Reshaping an antibody against an Arabidopsis NADH dehydrogenase subunit

The target is Arabidopsis thaliana NADH dehydrogenase [ubiquinone] 1 beta subcomplex subunit 7: MEVPGSSKKMIATQEEMSAAKIALGSRDMCAHLLIPLNKCRQAEFYLPWKCEDERHVYEKCEYELVMERMLAMKKIREEEALAKQNKLQGNAAVPLIPKTANA

The starting binder is an antibody Fv: VH: EVQLLESGGGLVQPGGSLRLSCAASGFTFDGFLDSWVRQAPGKGLEWVSSINNAAKHIYYADSVKGRFTISRDNSKNTLYLQMNSLRAEDTAVYYCARETLEQGNTPYEETVWGQGTTVTVSS VL: QAVLTQPASLSASPGASASLTCTLRSGINVFGKSIYWYQQKPGSPPQYLLRYRTFLDKQQGSGVPSRFSGSKDASANAGILLISGLQSEDEADYYCMIWLDPNQVFGGGTKLTVL

The predicted pose of the binder on its target:
């Protein structure tokens, strides 16, 4: 299943996420990277300087997902603003069509 | 909520010894990292030593290695700092601090600090 | 060559904003580091304010008002504590901290005065 405005795809299966006890709010397009991160943290006793590579990869994925959504929303807002501007300009336009006097 | 209370500070001559205690009370999560952090009069904070809840990860600042020993007694929920060969520069308020280690996606919830115990090393 | 450098003092008016910087030594990249912030009032122990690593990886301390927030300035290699809507009770010493395997490393502290 694809999220609108994102090029990322869901890689982790529901079985994998359930077996790894991934919280429902974290079951997104980056969950396949969260699983090994959580495994590393548990093995390293959650020490704050451990698992930096796994953390970086997961956080990069999450950052990219958020950025893609923000850019998509910016484009939608720009298109809506342009459409409103064109409607106002069209409504304000006064056609000047001179009638030729036949005479 | 976790509460921390230090004790064992006092006046000691250079070369002497003191043992500080930090009694913890209240609920805590499965994992935590306890630290001693000191503050000399009019100075900033200086990390001294850390120990995790299982006492498998123990660390010291270079300035105290070989002189100080951190330990814990989990049956009493108490953290200790044995300070030997004390020097004038060890004069400080000593705080214990507990950091709850990460659960799930969040690294830490909060650092809890004790009230401090004063160590004065002078002749 | 301190690992973390903080300005010694900073003054700001009530209602204004204060931006406290915590600059990491060359060779230690602020990217990827969690920056912890603590407040200490005279005669009291430090109190945890917040941690900031990224927009999506941050934590506010319990009971800490939302007017306290963290961020980073990558071009200056620095963490930033922003305090908006300054109140007189915000007058305190502020310390930043990072873990530098395996050490806890504190900055020298900034004394914030609210005039």
């Amino acid at each position: 299943m694809e999220v609108p405005g994102s090029s990322k795809k869901m890689i982790a299966t529901q079985e994998e996420m359930s077996a790894a006890k991934i919280a429902l709010g974290s079951r997104d397009m980056c969950a396949h990277l969260l699983i090994p991160l959580n495994k590393c943290r548990q093995a390293e006793f959650y020490l704050p300087w451990k698992c930096e590579d796994e953390r970086h990869v997961y956080e990069k994925c999450e950052y990219e997902l958020v950025m893609e959504r923000m850019l998509a929303m910016k484009k939608i807002r720009e298109e809506e603003a342009l459409a409103k501007q064109n409607k106002l300009q069209g409504n304000a336009a006064v056609p000047l069509i001179p009638k030729t006097a036949n005479a | 909520e976790v509460q921390l209370l230090e004790s064992g500070g006092g006046l000691v001559q250079p070369g002497g010894s003191l043992r500080l205690s930090c009694a913890a009370s209240g609920f805590t999560f499965d994992g935590f990292l306890d630290s001693w952090v000191r503050q000399a009069p009019g100075k900033g904070l200086e990390w001294v030593s850390s120990i995790n809840n299982a006492a498998k990860h123990i660390y010291y600042a270079d300035s105290v290695k070989g002189r100080f020993t951190i330990s814990r007694d989990n049956s009493k929920n108490t953290l200790y700092l044995q300070m030997n060969s004390l020097r004038a520069e060890d004069t400080a308020v000593y705080y214990c601090a507990r950091e709850t280690l990460e659960q799930g996606n969040t690294p830490y919830e909060e650092t809890v600090w004790g009230q401090g115990t004063t160590v004065t090393v002078s002749s | 060559q301190a690992v973390l450098t903080q300005p010694a003092s900073l003054s700001a008016s009530p209602g204004a904003s204060a931006s406290l910087t915590c600059t990491l030594r060359s060779g230690i990249n602020v990217f990827g580091k969690s920056i912890y912030w603590y407040q200490q009032k005279p005669g009291s122990p430090p109190q945890y304010l917040l941690r900031y690593r990224t927009f999506l990886d941050k934590q506010q301390g319990s009971g800490v008002p939302s007017r306290f927030s963290g961020s980073k300035d990558a071009s200056a290699n620095a963490g930033i504590l922003l305090i908006s809507g300054l109140q007189s009770e915000d007058e305190a010493d502020y310390y930043c901290m990072i873990w530098l395997d395996p050490n806890q490393v504190f900055g020298g502290g900034t004394k914030l005065t609210v005039l």

The site includes a largely hydrophobic loop, F45 to W49, and a helix whose charged residues (E52, D53, R55, E59, E62) lead on to Y63 and V66. Binder residues are marked HC (heavy chain) or LC (light chain) and numbered sequentially along each chain; unmarked residues are the target's. All structures and outcomes here are model predictions, untested by experiment.

The first trial makes two swaps, HC H57→Y and HC Y108→H. The start, our working design for now, has no reliable pose from which to read contacts. With these swaps, we see predicted binding stay steady. The pose remains uncertain, and neither is kept.

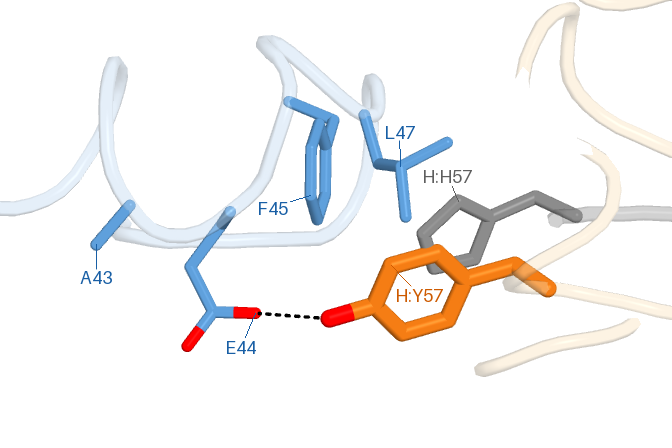
HC H57→Y with target F45 and L47, showing the old side chain in gray, the new in orange and the target's residues in blue. Each close-up shows one of several predicted models, with close polar atoms joined by dashes; the description keeps to bonds found in a majority of the models.

The second trial pairs HC H57→K with HC I58→T in CDR-H2. This binder is predicted to engage about as tightly as the working design. It also lacks a clear placement and is set aside.

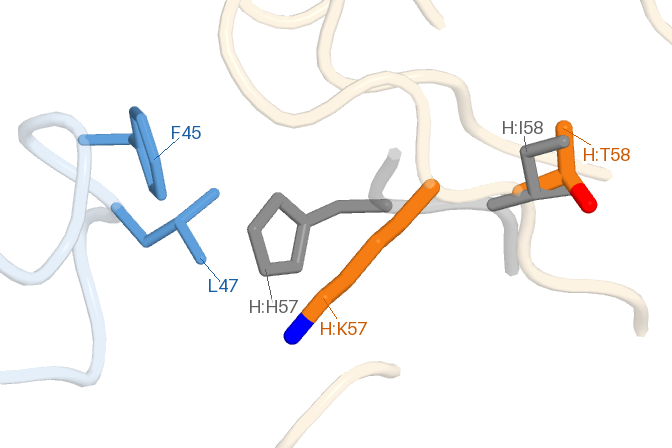
HC H57→K and HC I58→T with target F45 and L47.

The third trial makes HC L101→Y and HC N105→Q in CDR-H3. Predicted binding holds. The larger side chains bring no dependable pose and are dropped.

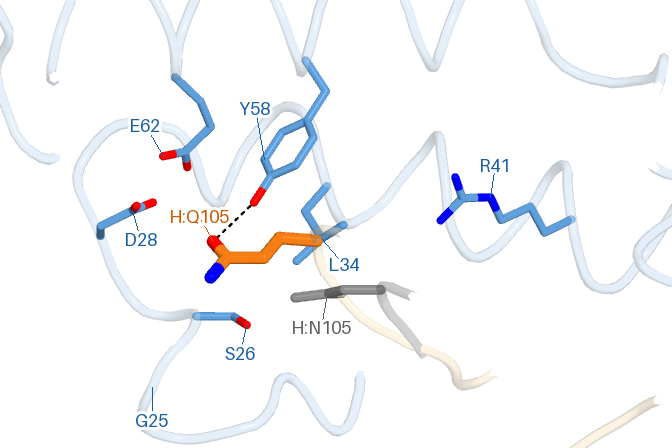
HC N105→Q with target residues including D28, L34 and R41.

The fourth trial examines LC L56→I in CDR-L2 and LC D101→Y in CDR-L3. Predicted binding is diminished. There are no trustworthy contacts to explain why, and the working design stands.

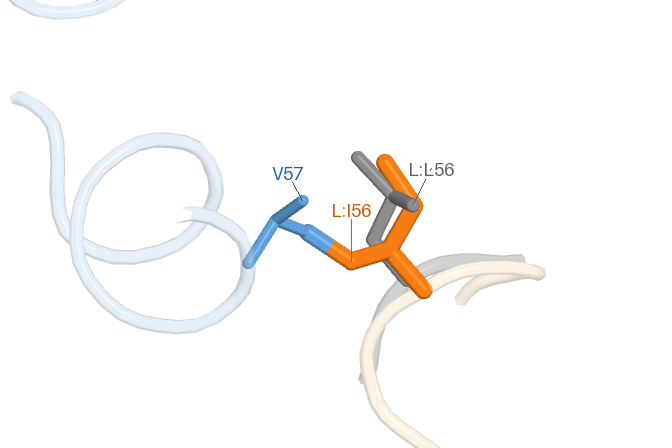
LC L56→I with target V57, the old binder overlaid on the new pose.

If we introduce HC P107→T and LC D101→L in the fifth trial, we see little change in computed binding. The placement is still unresolved, and we keep the start.

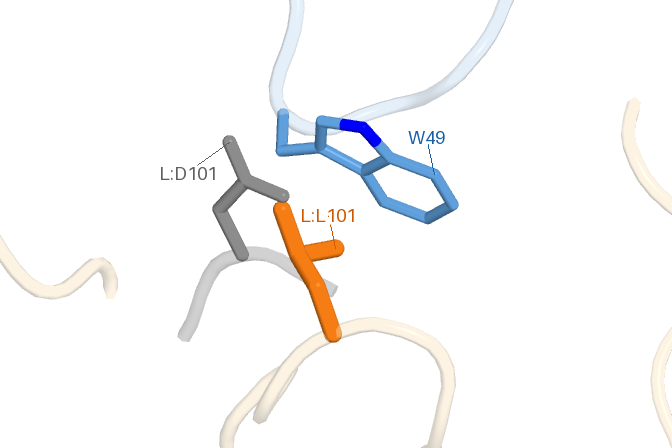
LC D101→L with target W49.

The sixth trial combines HC E102→Y, HC N105→D and LC L56→T, again with no old contacts to consult. This binder is predicted to engage far more tightly and becomes the working design. A credible pose appears, with HC Y102 against Y46. HC D105 only grazes K21, Q42 and Y46, and LC T56 skims the helix. An aromatic ring plausibly suits the hydrophobic loop better than glutamate does, though no swap is isolated here.

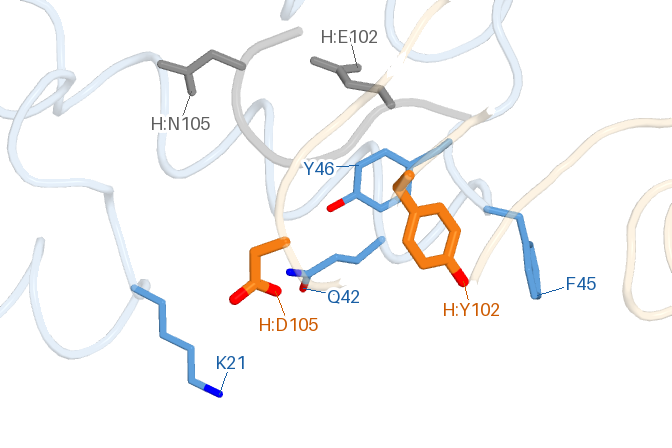
HC E102→Y and HC N105→D with target K21, Q42, F45 and Y46, the old binder overlaid on the new pose.

The seventh trial makes HC H57→K and LC T56→L. The histidine rests on F45 and L47, while the threonine brushes E59, E62, Y63 and V66. Predicted binding holds, and neither swap is kept. Lysine meets the same loop residues, perhaps through its hydrocarbon stem, and leucine settles against E62 and V66. LC R53 gains a salt bridge to E59, but LC D57 leaves E59 and LC P102 leaves W49, so gains and losses may cancel.

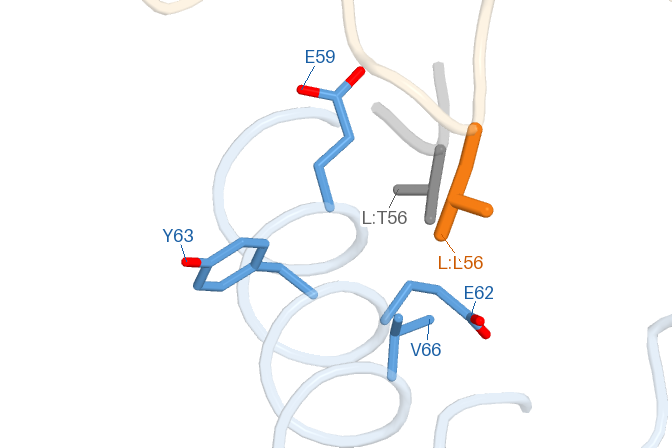
LC T56→L with target E59, E62, Y63 and V66.

The eighth trial examines HC L101→S, HC Y102→N and LC D101→L. The old leucine lies against Y46 and P48, the tyrosine meets Y46, and the aspartate hydrogen-bonds to W49. Predicted binding is greatly diminished, and the swaps are discarded. No reliable pose survives. Small polar side chains probably cover the loop poorly, although replacing the partner of W49 may also matter.

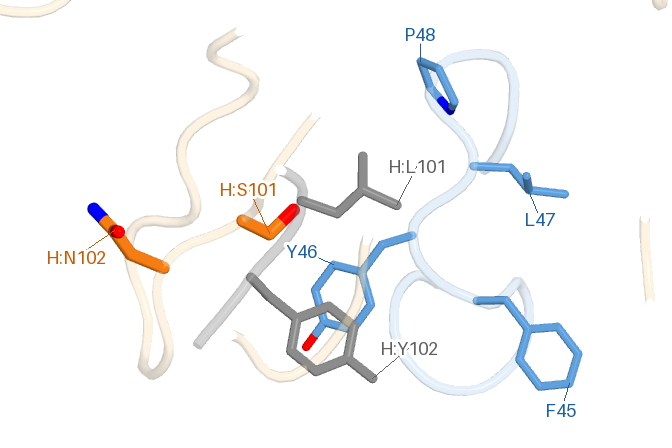
HC L101→S and HC Y102→N with target F45 to P48.

The ninth trial makes HC E109→Q, LC W99→Y and LC D101→V. Beforehand, the glutamate forms a salt bridge with R55, the tryptophan covers P48 and W49, and the aspartate bonds to W49. With these swaps we see looser predicted binding, so none is kept. The pose shifts, parting HC Y102 from Y46 and HC L101 from P48. Both new LC residues still touch W49, but the hydrogen bond and salt bridge are gone, suggesting that those polar links help position the binder.

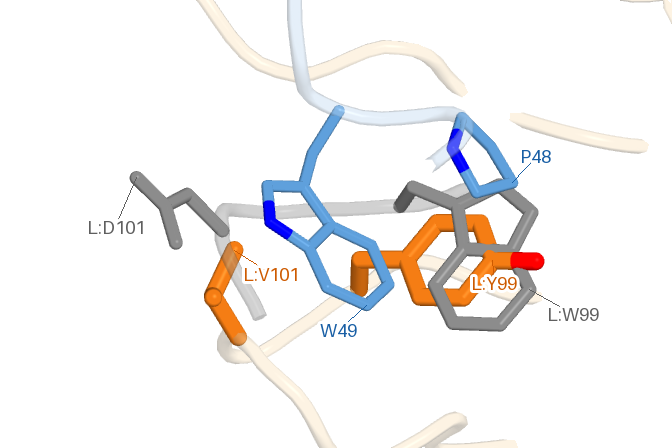
LC W99→Y and LC D101→V with target P48 and W49.

The tenth trial pairs HC G104→E with LC T56→L. The glycine just reaches Y46, and the threonine skims the helix. This binder is predicted to engage more tightly than the working design and replaces it. Leucine again lies on E62 and V66, LC R53 bridges to E59, and LC F55 now meets Y63, while HC E104 has no stable partner. Fuller helix packing may help, but the same leucine brought no net gain alongside HC K57, so the accompanying swap seems to matter.

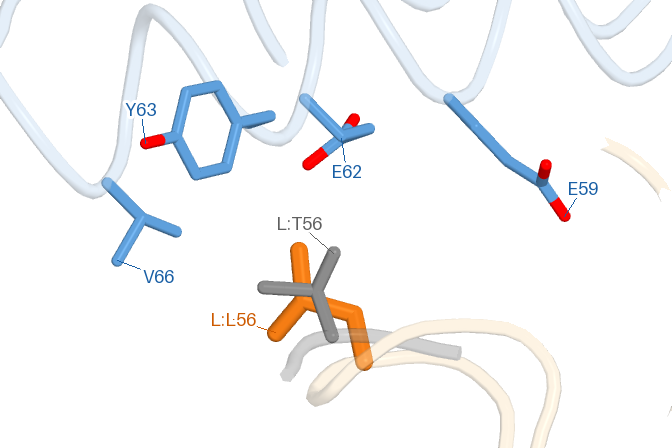
LC T56→L with target E59, E62, Y63 and V66.

The eleventh trial makes HC D30→S, HC H57→I and HC I58→T. Only the histidine has steady contacts, with F45 and L47. Predicted binding worsens sharply, and the swaps are dropped. The pose becomes uncertain. Isoleucine, branched near the backbone, may fit poorly where histidine and flexible lysine both pack, but the other swaps could share the blame.

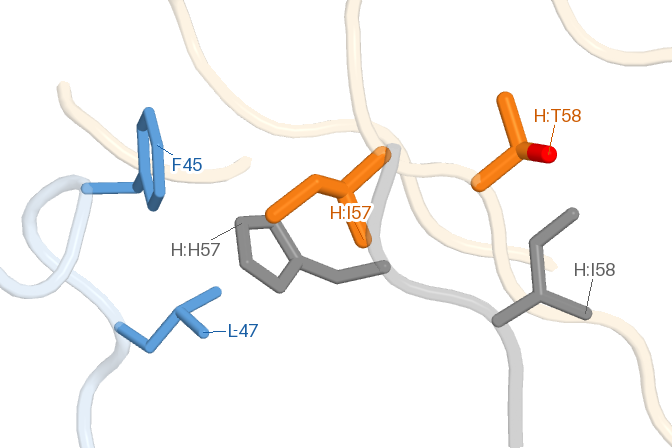
HC H57→I and HC I58→T with target F45 and L47.

The twelfth trial examines HC A54→N in CDR-H2 and LC G32→R in CDR-L1. The alanine has no lasting contact, and the glycine grazes E52. Predicted binding is enhanced, and both swaps join the working design. LC R32 forms a salt bridge with D53 and leans on H56, while LC T54 gains contact with E59. HC N54 finds no steady partner, so a long cation reaching the acidic helix is the likelier, though unproven, cause.

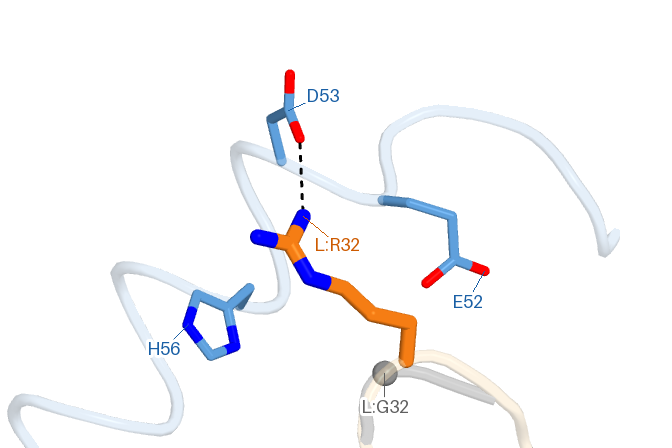
LC G32→R with target E52, D53 and H56.

The thirteenth trial makes HC E104→G and LC R32→F, replacing a glutamate without stable contacts and the arginine that meets D53 and H56. We see looser predicted binding and keep neither. HC G104 grazes Y46, and phenylalanine still touches H56 but cannot pair with D53. The lost charge is a plausible cause, though HC L101 also leaves Y46, and glycine may loosen CDR-H3.

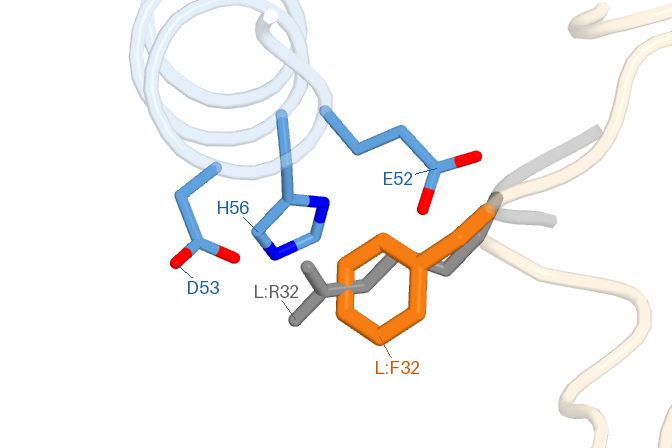
LC R32→F with target E52, D53 and H56.

The fourteenth trial makes LC R53→D and LC F55→M in CDR-L2. The arginine bridges E52 and E59 despite lying near R55, and the phenylalanine covers Y63 and V66. This binder is predicted to engage less tightly than the working design, which stays. Aspartate pairs with R55 and hydrogen-bonds to H56, but sits near the negative E59, while HC E109 loses its bridge to R55. Methionine scarcely reaches Y63. Poorer charge matching and thinner packing probably both contribute.

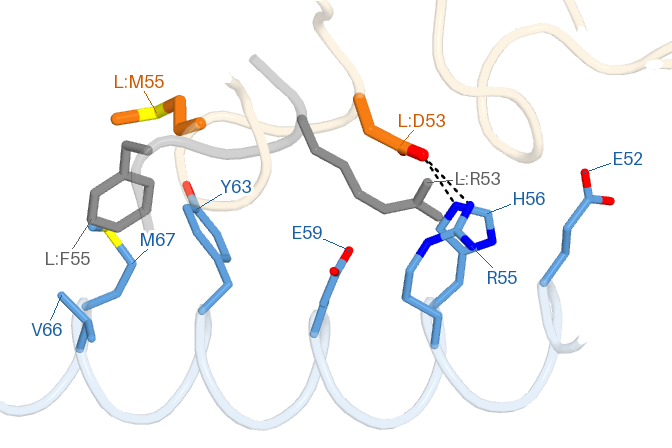
LC R53→D and LC F55→M with target residues including E52, R55, E59 and Y63.

The best design comes from the twelfth trial and differs from the start by HC A54→N, HC E102→Y, HC G104→E, HC N105→D and LC G32→R. It is predicted to bind far better than the start, with moderate confidence in the modelled interface.

Its sequence is: VH: EVQLLESGGGLVQPGGSLRLSCAASGFTFDGFLDSWVRQAPGKGLEWVSSINNNAKHIYYADSVKGRFTISRDNSKNTLYLQMNSLRAEDTAVYYCARETLYQEDTPYEETVWGQGTTVTVSS VL: QAVLTQPASLSASPGASASLTCTLRSGINVFRKSIYWYQQKPGSPPQYLLRYRTFLDKQQGSGVPSRFSGSKDASANAGILLISGLQSEDEADYYCMIWLDPNQVFGGGTKLTVL

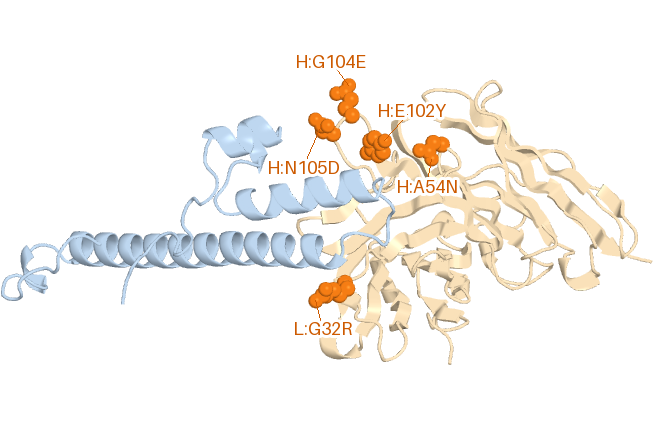
The final complex, with the target pale blue, the binder pale orange and side chains that differ from the start as orange spheres.

On the target's loop, the predictions favor aromatic and hydrophobic cover: HC L101, HC Y102 and HC P107 around Y46, HC H57 on F45 and L47, and LC W99 on P48 and W49, with a hydrogen bond from LC D101 to W49. Along the helix they favor matched charges, with LC R32 facing D53, LC R53 facing E52 and E59, and HC E109 facing R55, followed by the bulky nonpolar LC F55 and LC L56 near V66.

The warnings all come from combined swaps. They argue against small polar residues at HC 101 and 102, against isoleucine at HC 57 with its accompanying changes, and against giving up the LC F55 ring, the hydrogen bond to W49 or the charges that form salt bridges with the helix.